The target was the peroxide-responsive repressor PerR from Eubacteriales.

Target sequence: MAKRNFSSKRNAIYNAVCGTDTHPSARWVYDKLKPEIPDLSLGTVYRNIALFKDEGKVSVICNVNGEERIDGNTEPHPHFVCNKCKAVIDVEDNQNADDLKSQLAEEGFKVENRFVIYYGICPKCSAEVH

Starting minibinder: SLEELRSLARQFRYNRRRSVRYGRIYRRKARNGENASKYKKLYKRHKRMARFTRELYLEALAEAQ

Here is the predicted structure of the unmutated complex.
Amino acid sequence: MAKRNFSSKRNAIYNAVCGTDTHPSARWVYDKLKPEIPDLSLGTVYRNIALFKDEGKVSVICNVNGEERIDGNTEPHPHFVCNKCKAVIDVEDNQNADDLKSQLAEEGFKVENRFVIYYGICPKCSAEVH
Amino acid sequence: SLEELRSLARQFRYNRRRSVRYGRIYRRKARNGENASKYKKLYKRHKRMARFTRELYLEALAEAQ
């Protein structure tokens, strides 16, 4: 009985994470789903996101203001964190990445993962008149 | 339960339809030399969501049988 309800809630949580490109936090997911799922608890959201991480279905990109930011796209790709508005934004890959990977391979490293995060001021914040 | 299976199937069809729609737009823009990156992202996003929902549906179906 409770297992079947967990499957529906579990799908809703995954779809909420994947349905945006804002790299949401667990609290954002809870706030989004709570009106539609009145018996949803924050603990259920955290637990399911933790399971998704263990299953390789989502990635933690960074921690912003004490909250993890989650990505449903687990293919390696760079991100930009705005220091002003705290947005986490997908950005295009670095053209020099292949050169460094080749250099490391020649030195005997076996590269398994690469995480690229830029910090600075996003275009919206840069364009503001202040 | 049968209600859960119906809900998951409905959600799967929704995500699959969006994936197909965005995939069609993405491919059209790519053929025309237009910037297709937004629709490629939307296509992949809904494809992942549909795949996940299908996995849940199949698990729930196996338990019901």
């Amino acid at each position: 009985m409770a297992k079947r309800n967990f499957s529906s809630k579990r799908n809703a949580i995954y779809n909420a994470v994947c349905g945006t490109d804002t790299h949401p936090s667990a609290r954002w997911v809870y706030d989004k789903l709570k009106p539609e799922i009145p018996d949803l608890s924050l603990g259920t959201v955290y637990r399911n996101i933790a399971l998704f991480k263990d299953e390789g279905k989502v990635s933690v990109i960074c921690n912003v203001n004490g909250e993890e930011r989650i990505d449903g796209n687990t293919e390696p790709h760079p991100h930009f964190v705005c220091n002003k508005c705290k947005a986490v934004i997908d950005v295009e890959d670095n053209q020099n990445a292949d050169d460094l990977k080749s250099q490391l391979a020649e030195e005997g490293f076996k590269v398994e993962n690469r995480f690229v995060i830029y910090y600075g001021i996003c275009p919206k914040c840069s364009a503001e008149v202040h | 339960s049968l209600e859960e299976l119906r809900s998951l199937a409905r959600q799967f069809r929704y995500n699959r339809r969006r994936s197909v729609r965005y995939g069609r737009i993405y491919r059209r823009k790519a053929r025309n030399g237009e910037n297709a990156s937004k629709y490629k992202k939307l296509y992949k996003r809904h494809k992942r969501m549909a795949r996940f929902t299908r996995e849940l549906y199949l698990e729930a179906l196996a338990e019901a049988q």

All structures and outcomes described here were computed, and none was confirmed by experiment.

The first mutant, Arg45Glu with Glu63Ile, was predicted to underperform the starting design by a wide margin. Arg45, on the binder's second helix, had lain against target Cys18, Gly19 and Thr20, hydrogen-bonding to the backbone of the first two and forming a salt bridge with Asp21. Binder Glu63 had no lasting partner. The mutant could not be placed reliably on PerR, plausibly because glutamate cannot donate those hydrogen bonds and would repel Asp21. The starting design remained the template for further mutation.

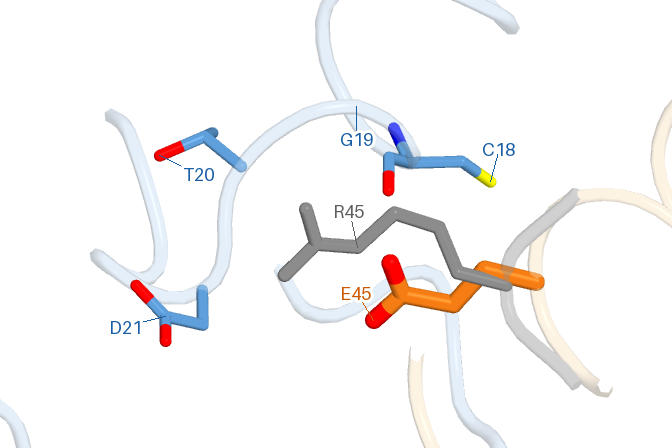
Arg45Glu overlaid on the starting pose, with the old side chain in gray, the new one in orange, and target Cys18, Gly19, Thr20 and Asp21 in blue. Each close-up shows one of several predicted models, with close polar atoms joined by dashes; the text follows the consensus of the predictions, so the two can differ.

Ser37Arg and Thr53Ala, both on the second helix, improved predicted binding. Where serine had made no steady contact, Arg37 formed a salt bridge with target Glu92. Ala53 gave up threonine's hydrogen bond to target Asn11 and only grazed that residue. Elsewhere, binder Gln11 gained a hydrogen bond to target Asn15, and binder Lys41 a salt bridge to target Asp21. The credit could not be divided between the mutations, and both entered the template.

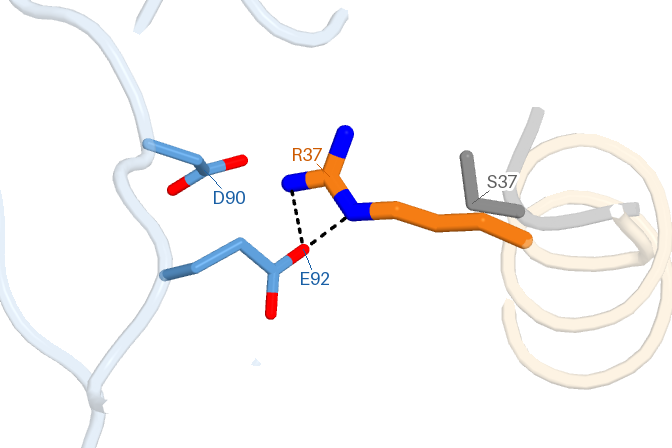
Ser37Arg beside target Asp90 and Glu92.

Taken together, Leu8Thr and Lys41His appeared strongly to disfavor binding in the model. Leu8, on the binder's first helix, had rested against target Asn11, a contact the shorter threonine did not maintain. Lys41 had paired with target Asp21 and Asp90, whereas histidine, shorter and mostly uncharged, merely brushed Glu92. Either loss could have accounted for the decline.

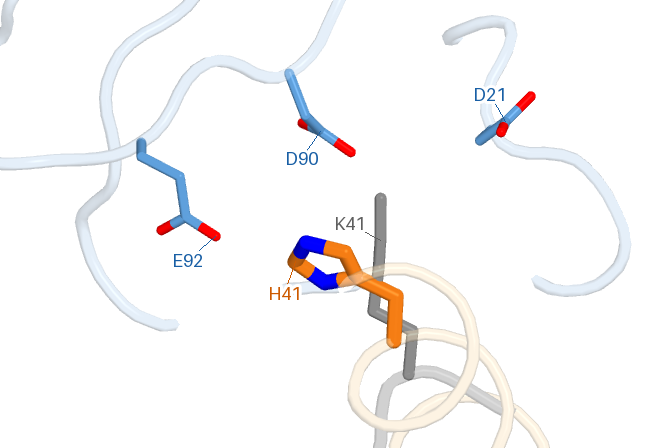
Lys41His with target Asp21, Asp90 and Glu92.

The mutant carrying Leu5Ala and His46Tyr was predicted to outperform the template. Neither position, one on each helix, engaged the target steadily before or after mutation, and binder Lys41 lost its salt bridge to target Asp21. The contacts therefore did not explain the gain, although an effect on the binder's own fold was conceivable. This mutant became the template.

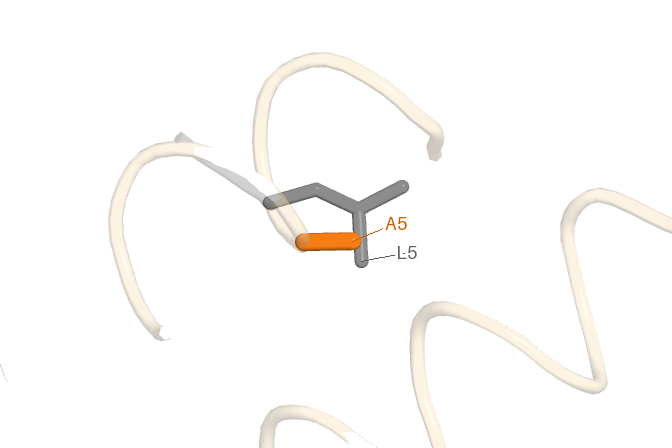
Leu5Ala, with no target residue near enough to be drawn.

Arg45Leu and Glu59Asp made the modelled binding far worse. Leucine still touched target Cys18 but could supply neither the backbone hydrogen bonds nor the charge that had paired with Asp21. Binder Arg37 also ceased to pack against target Glu92, and binder Lys41 lost its salt bridge to Asp90. Since position 59 had no regular partner in either form, removal of the arginine was the likelier cause.

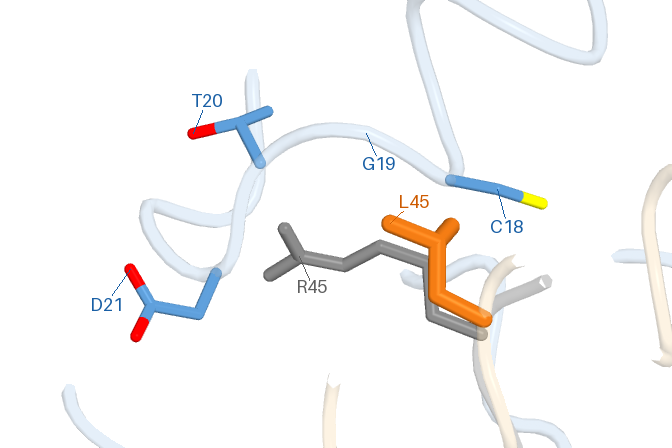
Arg45Leu against target Cys18, Gly19, Thr20 and Asp21.

As a pair, Ser19Ala and Tyr39Ser appeared roughly neutral for predicted binding. Neither site made a sustained contact with PerR, before or after. Binder Lys41 exchanged target Asp90 for Asp21, and binder Glu4 settled against target Asn5, without evident net benefit. The template was kept.

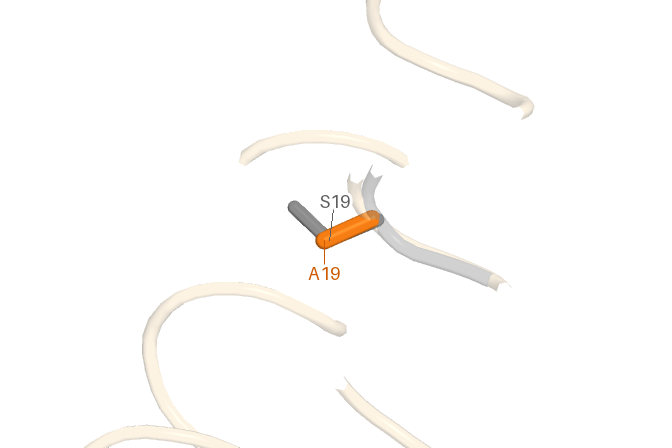
Ser19Ala, with no target residue within drawing distance.

Combining Tyr39Ser with Ala53Ser gave a mutant predicted to underperform the template. Ser53 restored a hydrogen bond to target Asn11, and salt bridges appeared from binder Lys41 to target Asp21 and from binder Glu63 to target Arg4, so the added contacts did not explain the decline. Because Tyr39Ser had been tolerated in the preceding pair, suspicion fell on Ala53Ser. A hydroxyl here, whether from serine or the original threonine, may have cost more to strip of water than its hydrogen bond repaid.

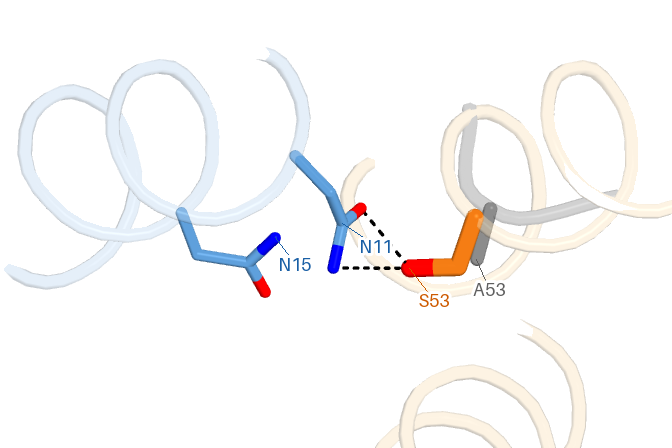
Ala53Ser near target Asn11 and Asn15.

With Arg48Trp and Phe52Tyr, the design was expected to bind much less well. Trp48 lay against target Gly72 and Asn73, as arginine had. The binder's Phe52, on the second helix, had nestled among target Arg10, Asn11, Tyr14, Phe52 and Lys57, and tyrosine retained all of these except Asn11. Such modest changes hardly explained so large a decline, though a hydroxyl in a partly aromatic site or the loss of positive charge at position 48 may have contributed.

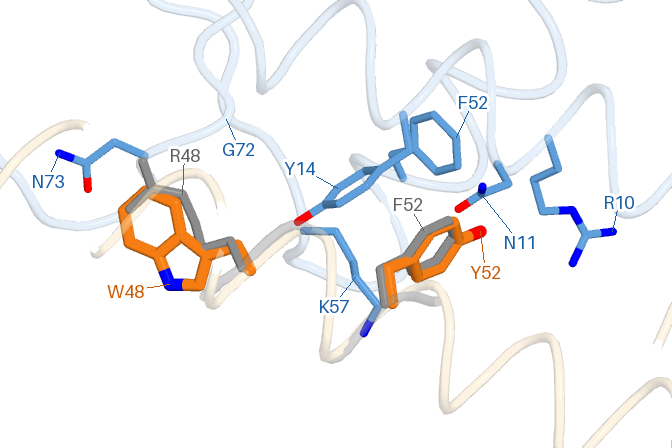
Phe52Tyr and Arg48Trp among target Arg10, Asn11, Tyr14, Phe52, Lys57, Gly72 and Asn73.

Jointly, Leu8Asn and Ala53His appeared to weigh heavily against predicted binding. Leu8 and Ala53 had approached target Asn11 from different helices, the leucine packing against it and the alanine just reaching it. No dependable complex emerged for the mutant. Histidine may have crowded a space suited to a methyl group, while asparagine removed a nonpolar surface nearby.

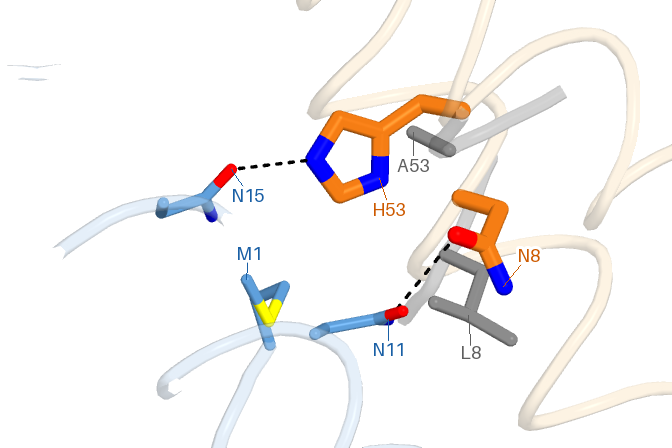
Ala53His and Leu8Asn with target Met1, Asn11 and Asn15.

The Glu4His and Arg45Trp mutant was computed to fall far short of the template. Glu4 had only skimmed target Phe6, Ser7 and Ser8, whereas Arg45 had held the stretch from Cys18 to Asp21. The mutant's position on PerR was uncertain. A rigid, neutral indole would be a poor substitute for arginine's flexible chain and charged tip, which made position 45 the more probable source of trouble.

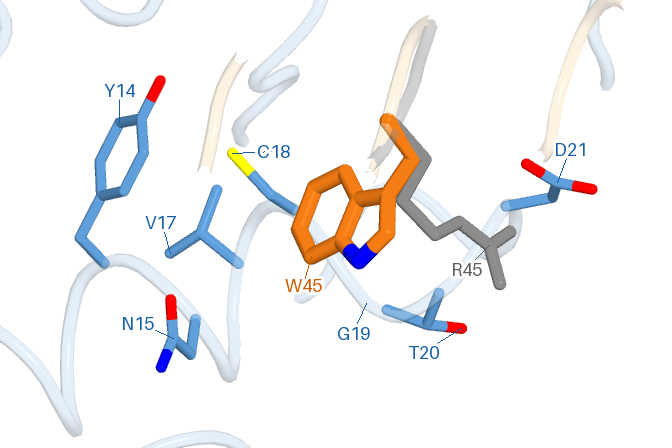
Arg45Trp overlaid on the template's pose, near target Tyr14, Asn15 and Val17 through Asp21.

Asn15Leu and Ala53Ser left predicted binding much poorer. The binder's Asn15, on the first helix, had made only glancing contact with the target's Asn15, as had Ala53 with target Asn11. The mutant had no well-defined placement. Ala53Ser had already appeared in a milder decline, so the leucine may have added a penalty, but the light contacts at these sites offered no clear reason.

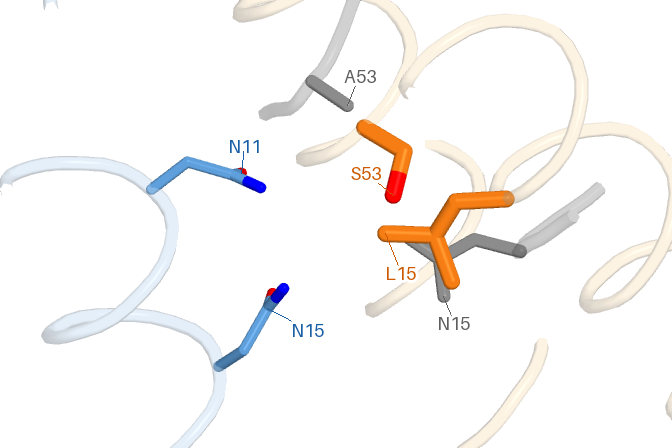
Asn15Leu and Ala53Ser superimposed on the template's pose, with target Asn11 and Asn15.

In combination, Met49His and Glu59Phe appeared highly unfavorable to modelled binding. Met49, one helical turn beyond binder Arg45, had packed against target Asn15 and Cys18, while Glu59 had no stable partner. The new complex was too uncertain to interpret. A polar ring probably could not follow the surface of the target helix as methionine's pliable, nonpolar chain had done.

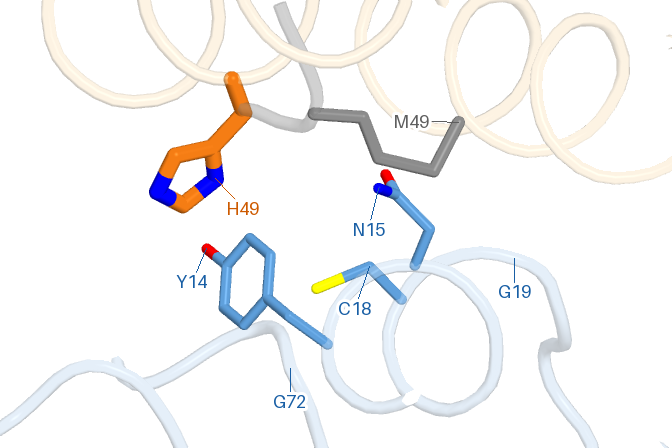
Met49His among target Tyr14, Asn15, Cys18, Gly19 and Gly72.

The mutant with Ser7Glu and Arg18Lys was predicted roughly to match the template. Both positions lay on the first helix and lacked persistent contact with PerR in either form, which probably explained their tolerance. Binder Glu4 again picked up a contact with target Asn5, but the mutations were not carried forward.

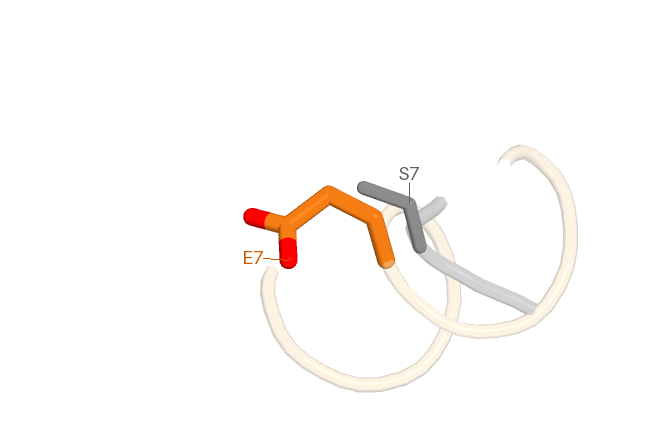
Ser7Glu, with no target residue close enough to appear.

Met49Tyr and Phe52His made the expected binding far weaker. These mutations replaced neighboring hydrophobic residues, the methionine that had covered target Asn15 and Cys18 and the phenylalanine that had met target Tyr14 and its surroundings. No convincing arrangement was found for the mutant. Added bulk at position 49 and a smaller, more polar ring at 52 could each have spoiled the fit.

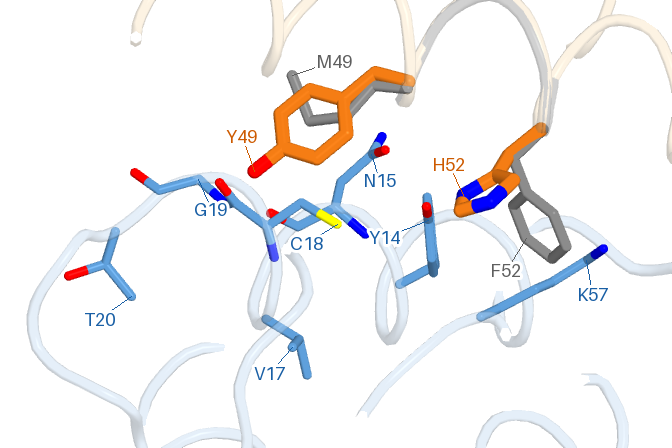
Phe52His and Met49Tyr overlaid on the template's pose, with target Tyr14, Asn15, Val17 through Thr20, and Lys57.

Considered together, Arg37Pro and Leu56Ile appeared to disfavor binding in the prediction. Proline abolished the salt bridge to target Glu92 and, lacking a backbone amide hydrogen, may also have disturbed the second helix. Farther along that helix, Ile56 leaned on target Ser7 and Arg10, whereas leucine had met Asn11. The two effects could not be separated.

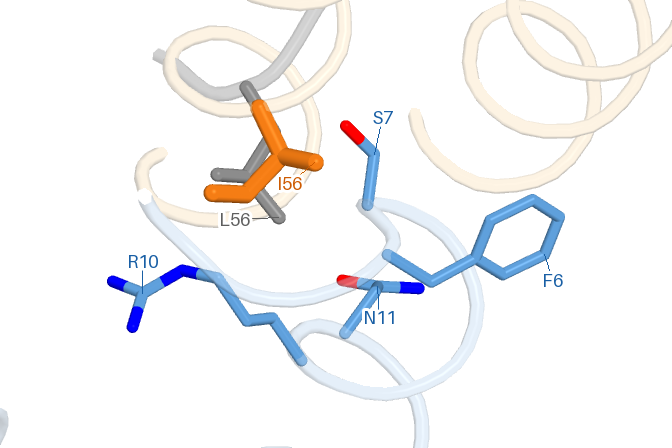
Leu56Ile beside target Phe6, Ser7, Arg10 and Asn11.

Phe52Lys with Glu59Arg was predicted to underperform the template severely. The binder lost the ring that had sat against target Tyr14 and Phe52, and its location on PerR became unclear. Lysine would also bring a positive charge close to target Arg10 and Lys57. This seemed a likelier explanation than the charge reversal at position 59, which had not engaged the target steadily.

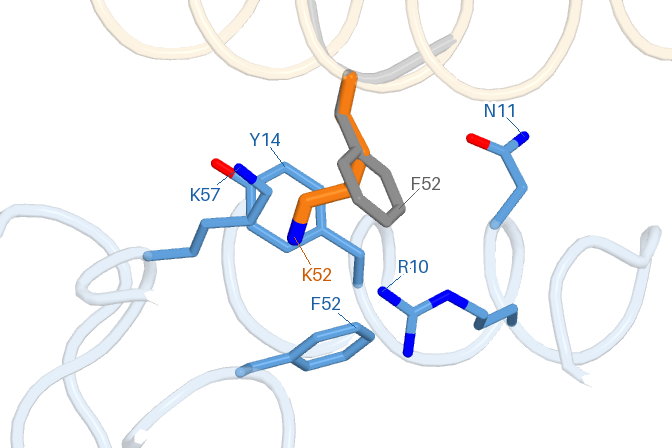
Phe52Lys superimposed on the template's pose, among target Arg10, Asn11, Tyr14, Phe52 and Lys57.

Arg45Glu and Leu56Phe greatly worsened computed binding. As with the earlier glutamate at position 45, no trustworthy complex resulted, consistent with lost hydrogen bonds to target Cys18 and Gly19 and repulsion from Asp21. Whether phenylalanine could replace Leu56 against target Asn11 could not be judged in this background.

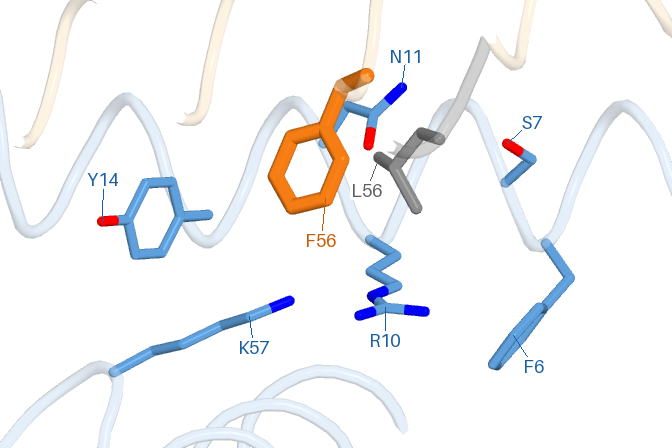
Leu56Phe with target Phe6, Ser7, Arg10, Asn11, Tyr14 and Lys57.

Taken as a pair, Phe52Trp and Glu55Tyr appeared sharply to disfavor predicted binding. Both original residues had engaged target Lys57, the phenylalanine by packing and the glutamate through a salt bridge. The mutant's contacts could not be assigned with confidence. Tryptophan may have been too large for the site despite being aromatic, and tyrosine lacked the charge that had complemented the lysine.

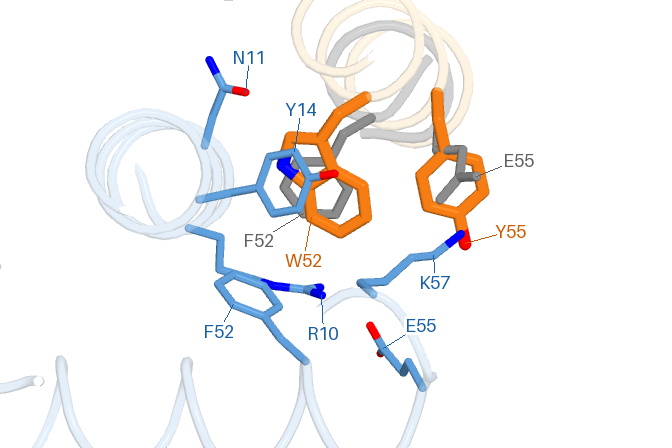
Phe52Trp and Glu55Tyr facing the target's Arg10, Asn11, Tyr14, Phe52, Glu55 and Lys57.

The mutant bearing Arg37Ser and Met49Leu was modelled as inferior to the template. Returning to serine removed the salt bridge with target Glu92. Leu49 kept contact with target Asn15 but exchanged Cys18 for Tyr14. The decline was smaller than in the mutants with a ring at position 49, suggesting that an aliphatic chain was better tolerated, although the accompanying mutations differed.

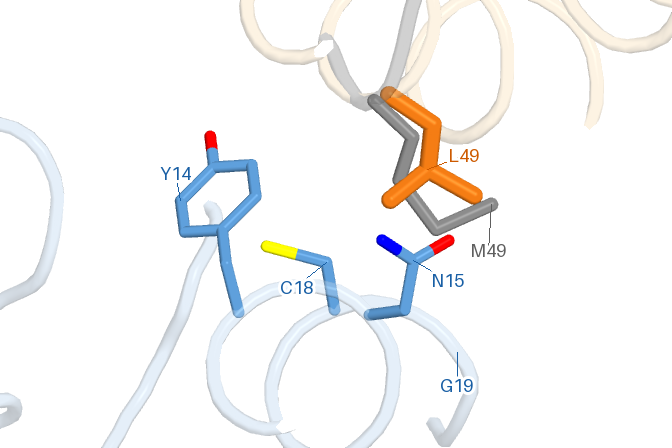
Met49Leu against target Tyr14, Asn15, Cys18 and Gly19.

The best design overall was thus the template carrying Leu5Ala, Ser37Arg, His46Tyr and Thr53Ala. It was predicted to bind far better than the starting design, and its interface was modelled with confidence.

Final sequence: SLEEARSLARQFRYNRRRSVRYGRIYRRKARNGENARKYKKLYKRYKRMARFARELYLEALAEAQ

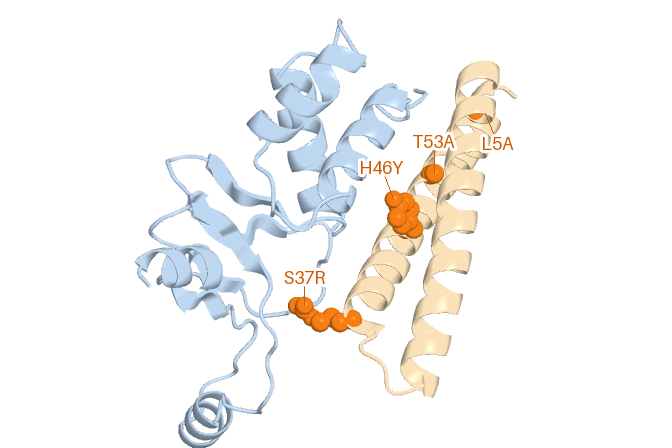
The whole final complex, with the target in pale blue, the binder in pale orange and the side chains that differ from the start as orange spheres.

The predictions favored a binder whose second helix carried most of the interface, centered on positions 45, 49 and 52. Position 45 called for arginine, able to reach both the backbone of target Cys18 and Gly19 and the carboxylate of Asp21. Position 49 suited a flexible, nonpolar methionine against target Asn15 and Cys18, and position 52 a phenylalanine beside target Tyr14 and Phe52. Around target Asn11, the preferred binder residues were leucines at 8 and 56 and a small alanine at 53. Complementary charges completed the interface, with binder Arg37, Lys41, Lys44 and Glu55 paired respectively with target Glu92, Asp90, Glu75 and Lys57, while binder Arg48 lay along target Gly72 and Asn73.

Because mutations came in pairs and Lys44 was never varied, these individual preferences remained inferences. Binder positions 7, 18, 19 and 39 seemed to tolerate change. The predictions argued against acidic or hydrophobic replacements at 45, rings at 49, larger or more polar residues at 52, a hydroxyl or added bulk at 53, and removal of the positive charges facing the target's acidic residues.